Side-chain substitutions in a minibinder against a DUF7683 domain

The site on the DUF7683 domain-containing protein from an unclassified Leptolyngbya poses a problem of mixed chemistry. Its strands and loops place aliphatic and aromatic side chains beside several aspartates and arginines, so a binder must cover nonpolar surface while accommodating charges of both signs. All structures and binding changes described here came from computational prediction, and none was measured experimentally.

Target sequence: MTDPIKVQTRSTSSPDSHSIIRVLRWYEKNGDRLVGETVLNTIELPDLQRLFQEAADNLMVDSYPVSVAQVEPLQRAIPEVIDLSAYDYYVGCDAI

Starting binder sequence: QKLTMKLLMLIFLNELIVILRKNLGNLSESDRKFLKAVKKAVKEIKKDPEAAEKFYEENKDKLEEISEKFKDARRAYERFLREYERLRQ

Predicted structure:
Amino acid sequence: MTDPIKVQTRSTSSPDSHSIIRVLRWYEKNGDRLVGETVLNTIELPDLQRLFQEAADNLMVDSYPVSVAQVEPLQRAIPEVIDLSAYDYYVGCDAI
Amino acid sequence: QKLTMKLLMLIFLNELIVILRKNLGNLSESDRKFLKAVKKAVKEIKKDPEAAEKFYEENKDKLEEISEKFKDARRAYERFLREYERLRQ
Repeated sequence: MTDPIKVQTRSTSSPDSHSIIRVLRWYEKNGDRLVGETVLNTIELPDLQRLFQEAADNLMVDSYPVSVAQVEPLQRAIPEVIDLSAYDYYVGCDAI
Repeated sequence: QKLTMKLLMLIFLNELIVILRKNLGNLSESDRKFLKAVKKAVKEIKKDPEAAEKFYEENKDKLEEISEKFKDARRAYERFLREYERLRQ
């Protein structure tokens, strides 16, 4: 009865594919310019929750300032050098 | 993690808070009042998902105004609008 090739319902409505990714952003200290952004591919939400001392049911969609305590685990996850004296860093999210 | 209107709005507003705080010296009084409203809205949206769309509808003129003033806010707002349209489909 249902014909898989009948794609009329699926063809006329694109399947929604929406995700949240975790990113590190850094800004100039004395300005408003976003300098860079990189994806935190190897850090999962439970690891971020532990790193920022958040509860397991917190989806961490806030922007989290990075301090000295968070640098080492974040540094391992990205190729860019983190330098807290040079920029203000935040862990945040993007929608993709 | 599946994107919802609640999460999309929270992601955008939290980024906007950072941008506005880094531009504090360039905010008008109206802009500073708006920053306070955004912080309050984040708390409300976490408790009530319907508050996300309400905030957008009530504040889209101010969001557009802010996005014209600050380049990083424009980038964030354009990203928000693109994903907002995709969620409405």

The 89-residue binder met the target mainly through helix 1, helix 4 and its N-terminal loop. Each mutant was made from, and compared with, the best design up to that point, called the incumbent. All mutations were in the binder.

The double mutant Q1R/K2L ranked worse than the starting design. In the N-terminal loop, Q1 had rested on target I20 and K2 had grazed target H18, whereas both replacements only brushed target S19. Binder L7 also lost contact with target L59. The loop appeared to have slipped from a nonpolar foothold, although this mutant could not separate the two mutations.

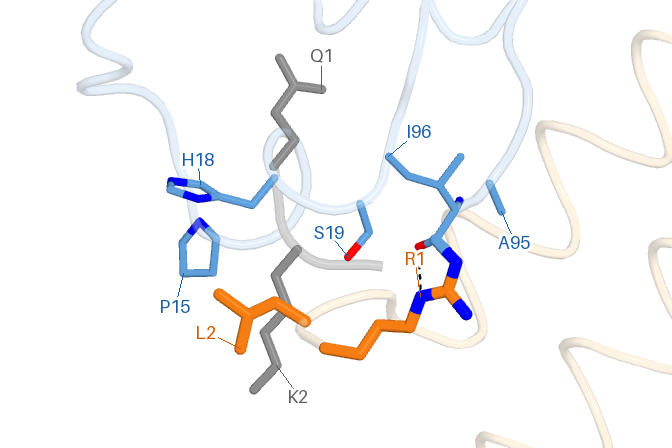
Q1R/K2L near target H18, S19 and A95, with the old binder overlaid on the new pose, old side chains gray, new ones orange and target residues blue. Throughout, dashed lines are the polar contacts of just the one model drawn; only those that persist from model to model count as bonds in the text.

E83I, in helix 4, was predicted to be helpful and gave a new incumbent. The glutamate had packed against target A95, and the isoleucine reached both A95 and I96. A branched hydrocarbon plausibly suited these nonpolar neighbors better than a carboxylate, which is costly to shield from water.

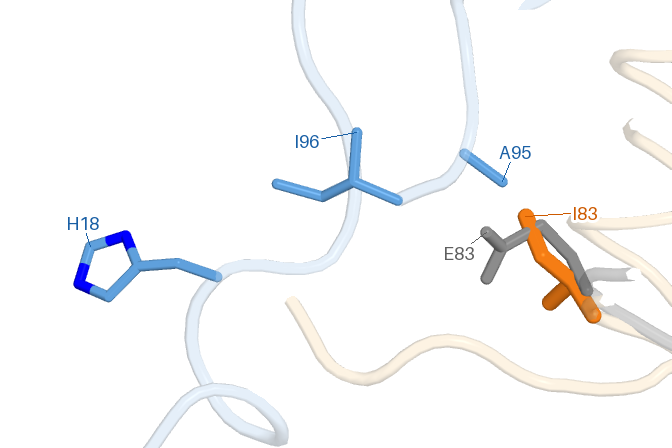
E83I beside target H18, A95 and I96.

L10F, in helix 1, brought a large predicted loss. The leucine had lain against target V61. The phenylalanine kept that contact and extended to target D62, while the salt bridge from binder K46, in helix 2, to D62 disappeared. The ring may have crowded the aspartate and displaced its charged partner.

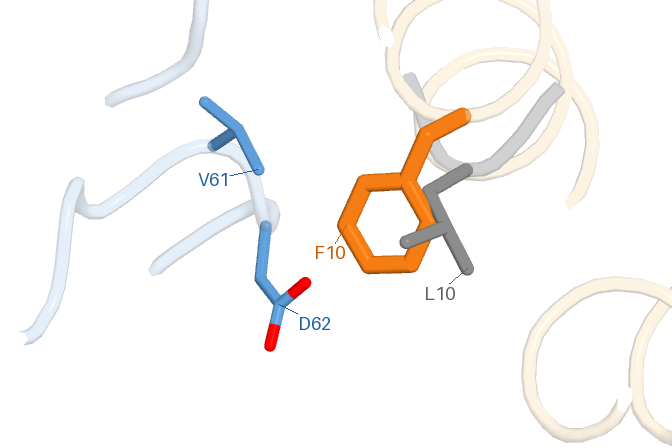
L10F beside target V61 and D62.

I11F, the neighboring helix 1 substitution, ranked higher and was carried forward with E83I. The isoleucine had contacted target I20, V61, C93 and D94, and the phenylalanine retained these and added A95. Binder L3 gained packing against target I20, although binder I83 lost target I96. The broad, largely nonpolar patch apparently had room for a ring that covered it more fully.

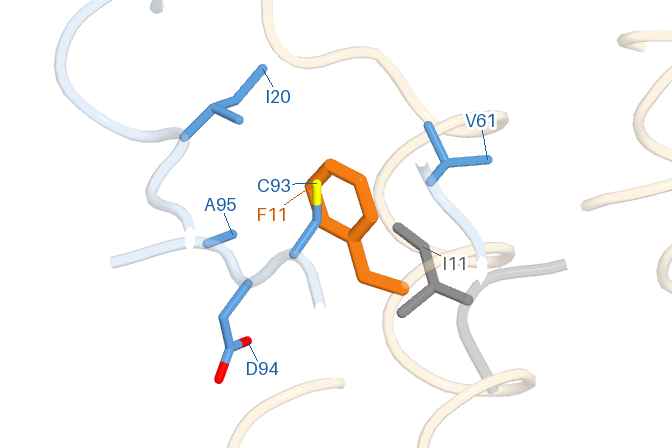
I11F among target I20, V61, C93, D94 and A95.

Q1P was predicted to be harmless but offered no advantage, so the incumbent stood. The glutamine's packing against target I20 dwindled to a glancing touch with proline, suggesting that this terminal contact contributed little.

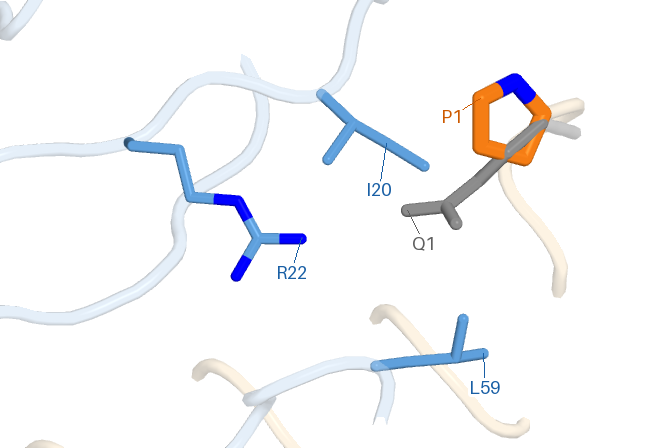
Q1P near target I20, R22 and L59.

V18T, in helix 1, ranked far lower. The valine had sat against the rings of target Y27 and Y90, but the threonine contacted target R25 instead. Binder L3 left target I20, and the backbone hydrogen bond from binder N14 to target S63 was lost. Threonine is nearly the shape of valine, so the likely cause was a hydroxyl replacing a methyl group at an aromatic surface.

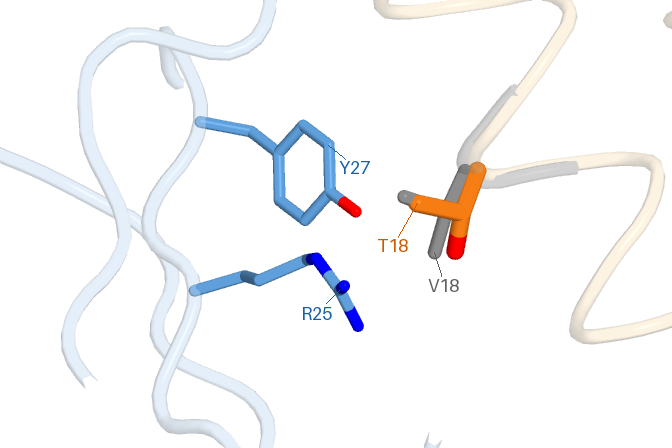
V18T near target R25 and Y27, with the old binder overlaid on the new pose.

V18L was predicted to destabilize the complex severely. Like valine, the leucine packed against target Y27 and Y90, yet binder N14 again lost its backbone hydrogen bond to target S63. The longer side chain may have nudged the helix out of position. Together, the two mutants suggested that this position needed to be both nonpolar and compact.

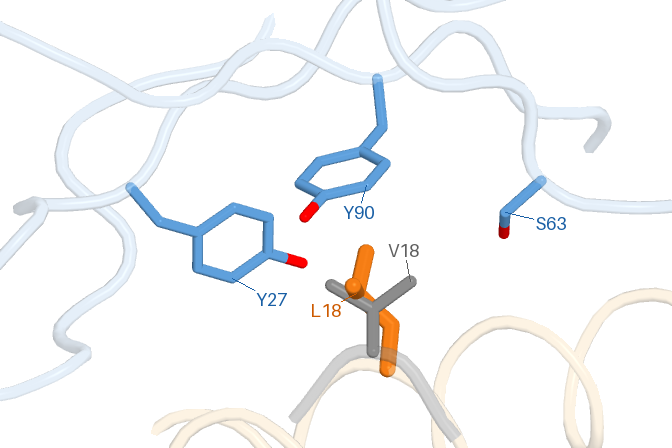
V18L beside target Y27, S63 and Y90.

L3H, in the N-terminal loop, was predicted to be very harmful. The leucine had spanned target I20 and A95, whereas the histidine found no stable partner. Binder L10 lost target V61, binder I83 lost target A95, and the N14 backbone bond to target S63 broke. New packing of binder R75 on target L34 did not compensate. The polar ring seemed a poor substitute for a hydrophobic anchor.

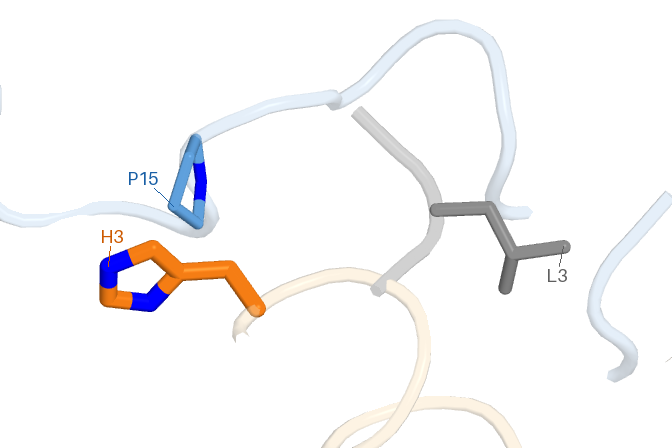
L3H near target P15, with the old binder overlaid on the new pose.

N14D, in helix 1, ranked much worse. The asparagine had hydrogen bonded to target D62, S63 and the backbone of V61. The aspartate formed a bond to the S63 backbone but lost those to V61 and D62, and it put a negative charge next to D62. Losing the amide donor and adding repulsion probably outweighed new contacts of binder L3 with target S19 and binder R75 with target L34.

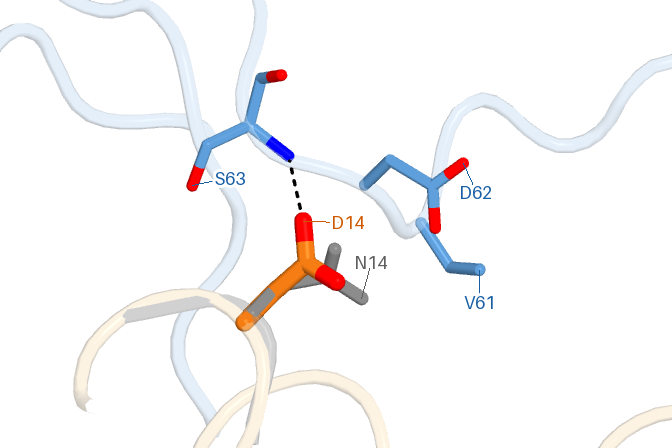
N14D beside target V61, D62 and S63.

With L3S, the predicted loss was large. The serine made no lasting contact in place of the leucine's packing on target I20 and A95. As with histidine, binder I83 left target A95 and binder N14 lost its backbone bond to target S63. Similar results from polar residues of different sizes pointed to the loss of leucine's nonpolar surface as the cause.

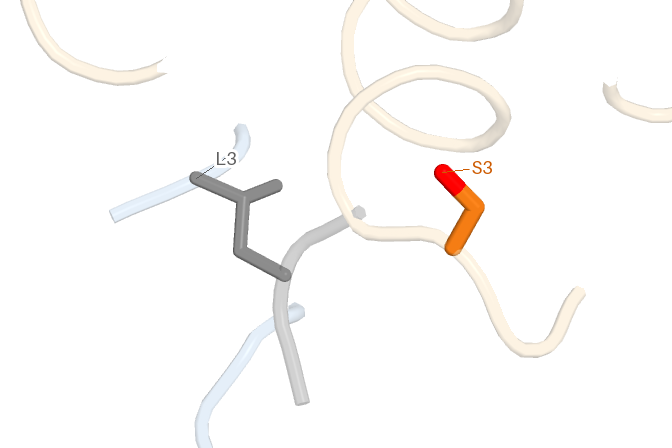
L3S, with the old binder overlaid on the new pose and no target residue close enough to be drawn.

Q1R alone left the ranking essentially unchanged and was not retained. The arginine lay on target I20 as the glutamine had, and binder R75 picked up target L34. This hinted that the earlier double mutant had suffered from K2L or from the combination, although the incumbent had changed since then.

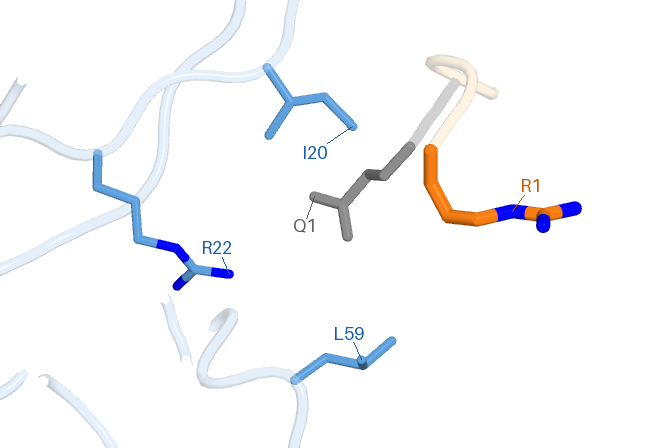
Q1R near target I20, R22 and L59.

R86F, in helix 4, was predicted to be neutral, and the arginine stayed. Its hydrogen bond to the backbone of target I96 was exchanged for ring packing against target D16 and H18, and binder I83 also reached H18. The lost bond and added packing may have roughly cancelled.

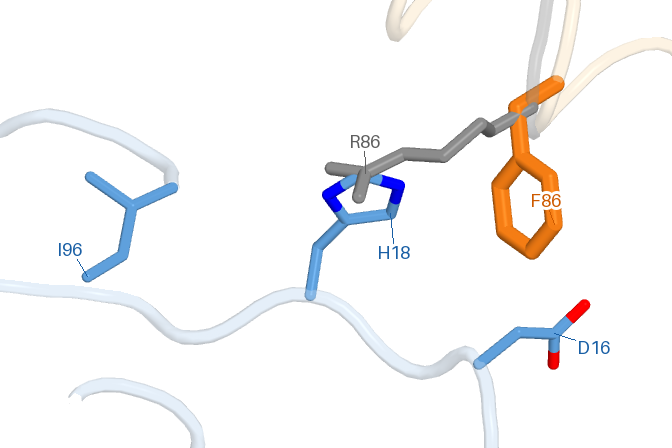
R86F beside target D16, H18 and I96.

R79E, also in helix 4, was predicted to destabilize the complex greatly. The arginine had packed against target D94 and formed a salt bridge with it. The mutant could not be placed reliably on the target, so its contacts were unknown. Charge reversal would be expected to turn the attraction to D94 into repulsion.

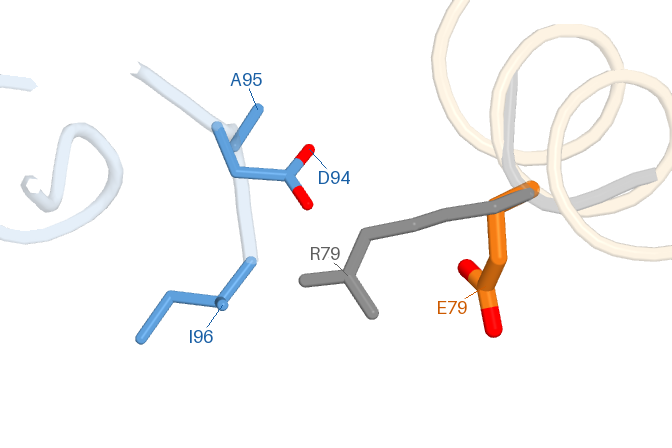
R79E near target D94, A95 and I96, with the mutant overlaid on the earlier design's pose.

L7Q, in helix 1, ranked lower. In the incumbent, the leucine only skimmed target I20 and V61, and the glutamine skimmed I20 alone. Such faint contacts did not readily explain the result, though an amide may have been unwelcome at the edge of the nonpolar patch.

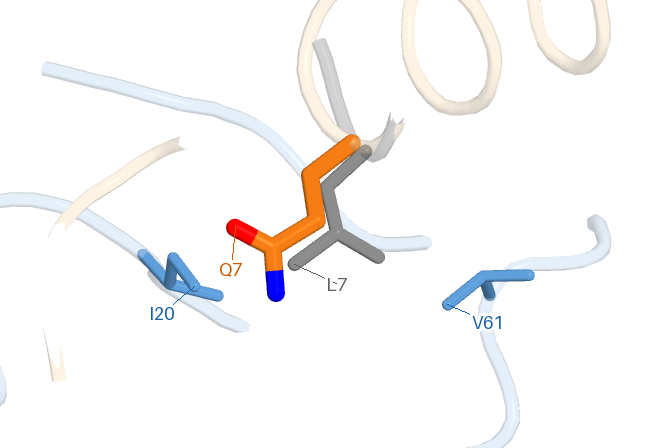
L7Q near target I20 and V61.

The double mutant N26K/R79K produced a predicted gain and became the incumbent. In helix 1, N26 had grazed target D32, and K26 grazed target G31. In helix 4, K79 preserved the salt bridge to target D94 but lacked the arginine's packing and lay near the like charge of target R25. Binder D72 gained a hydrogen bond to the backbone of target R33 while approaching target D32, another like charge. These mixed changes gave no clear explanation, and neither mutation could be credited alone.

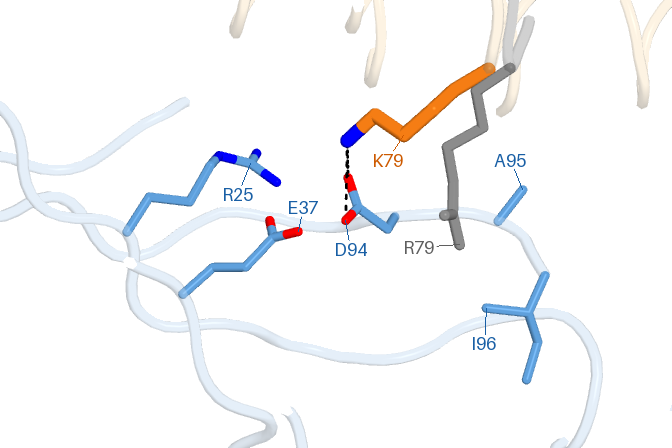
The R79K mutation of the double mutant near target R25, E37, D94, A95 and I96.

I19K, in helix 1, was predicted to be harmful. The isoleucine had lightly touched target Y27 and D32, and the lysine added only a faint contact with L34, forming no salt bridge. Binder K22 gained packing on target G31 and D32, and binder N23 hydrogen bonded to D32. However, binder N14, K22 and D72 lost hydrogen bonds to the target backbone at V61, K29 and R33, respectively. The rearrangement apparently cost more than it returned.

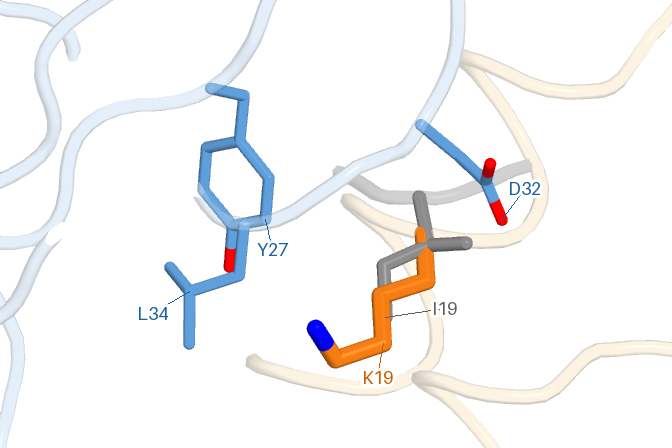
I19K near target Y27, D32 and L34.

The best design overall carried I11F, N26K, R79K and E83I. It ranked far better than the starting design, and its interface was predicted with confidence.

Final binder sequence: QKLTMKLLMLFFLNELIVILRKNLGKLSESDRKFLKAVKKAVKEIKKDPEAAEKFYEENKDKLEEISEKFKDARRAYEKFLRIYERLRQ

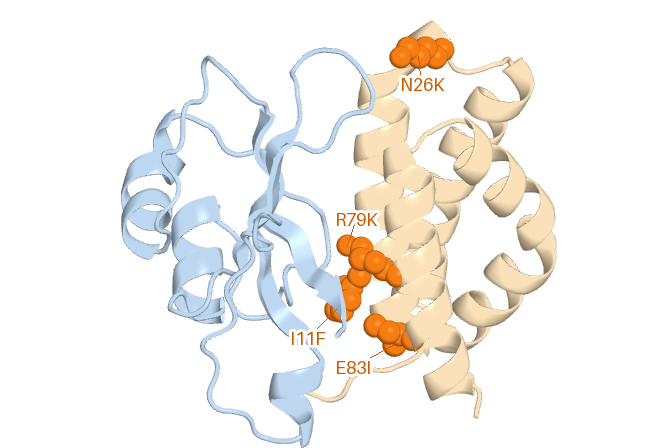
The final complex, with the target pale blue, the binder pale orange and the side chains that differ from the start shown as orange spheres.

Overall, the predictions favored nonpolar cover for target I20, V61, C93 and A95, supplied by binder L3, L10, F11 and I83, and a compact valine at binder position 18 against target Y27 and Y90. Around this core, they favored an amide at binder position 14 beside target D62 and a positive charge at position 79 facing target D94. The salt bridges from binder E15, K22 and K46 to target R25, D88 and D62 were present in the final model, but these residues were never mutated. Binder positions 1 and 86 tolerated the single substitutions tried. The predictions argued against polar replacements at binder positions 3, 7, 18 and 19, extra bulk at 10 and 18, and acidic side chains facing target D62 or D94.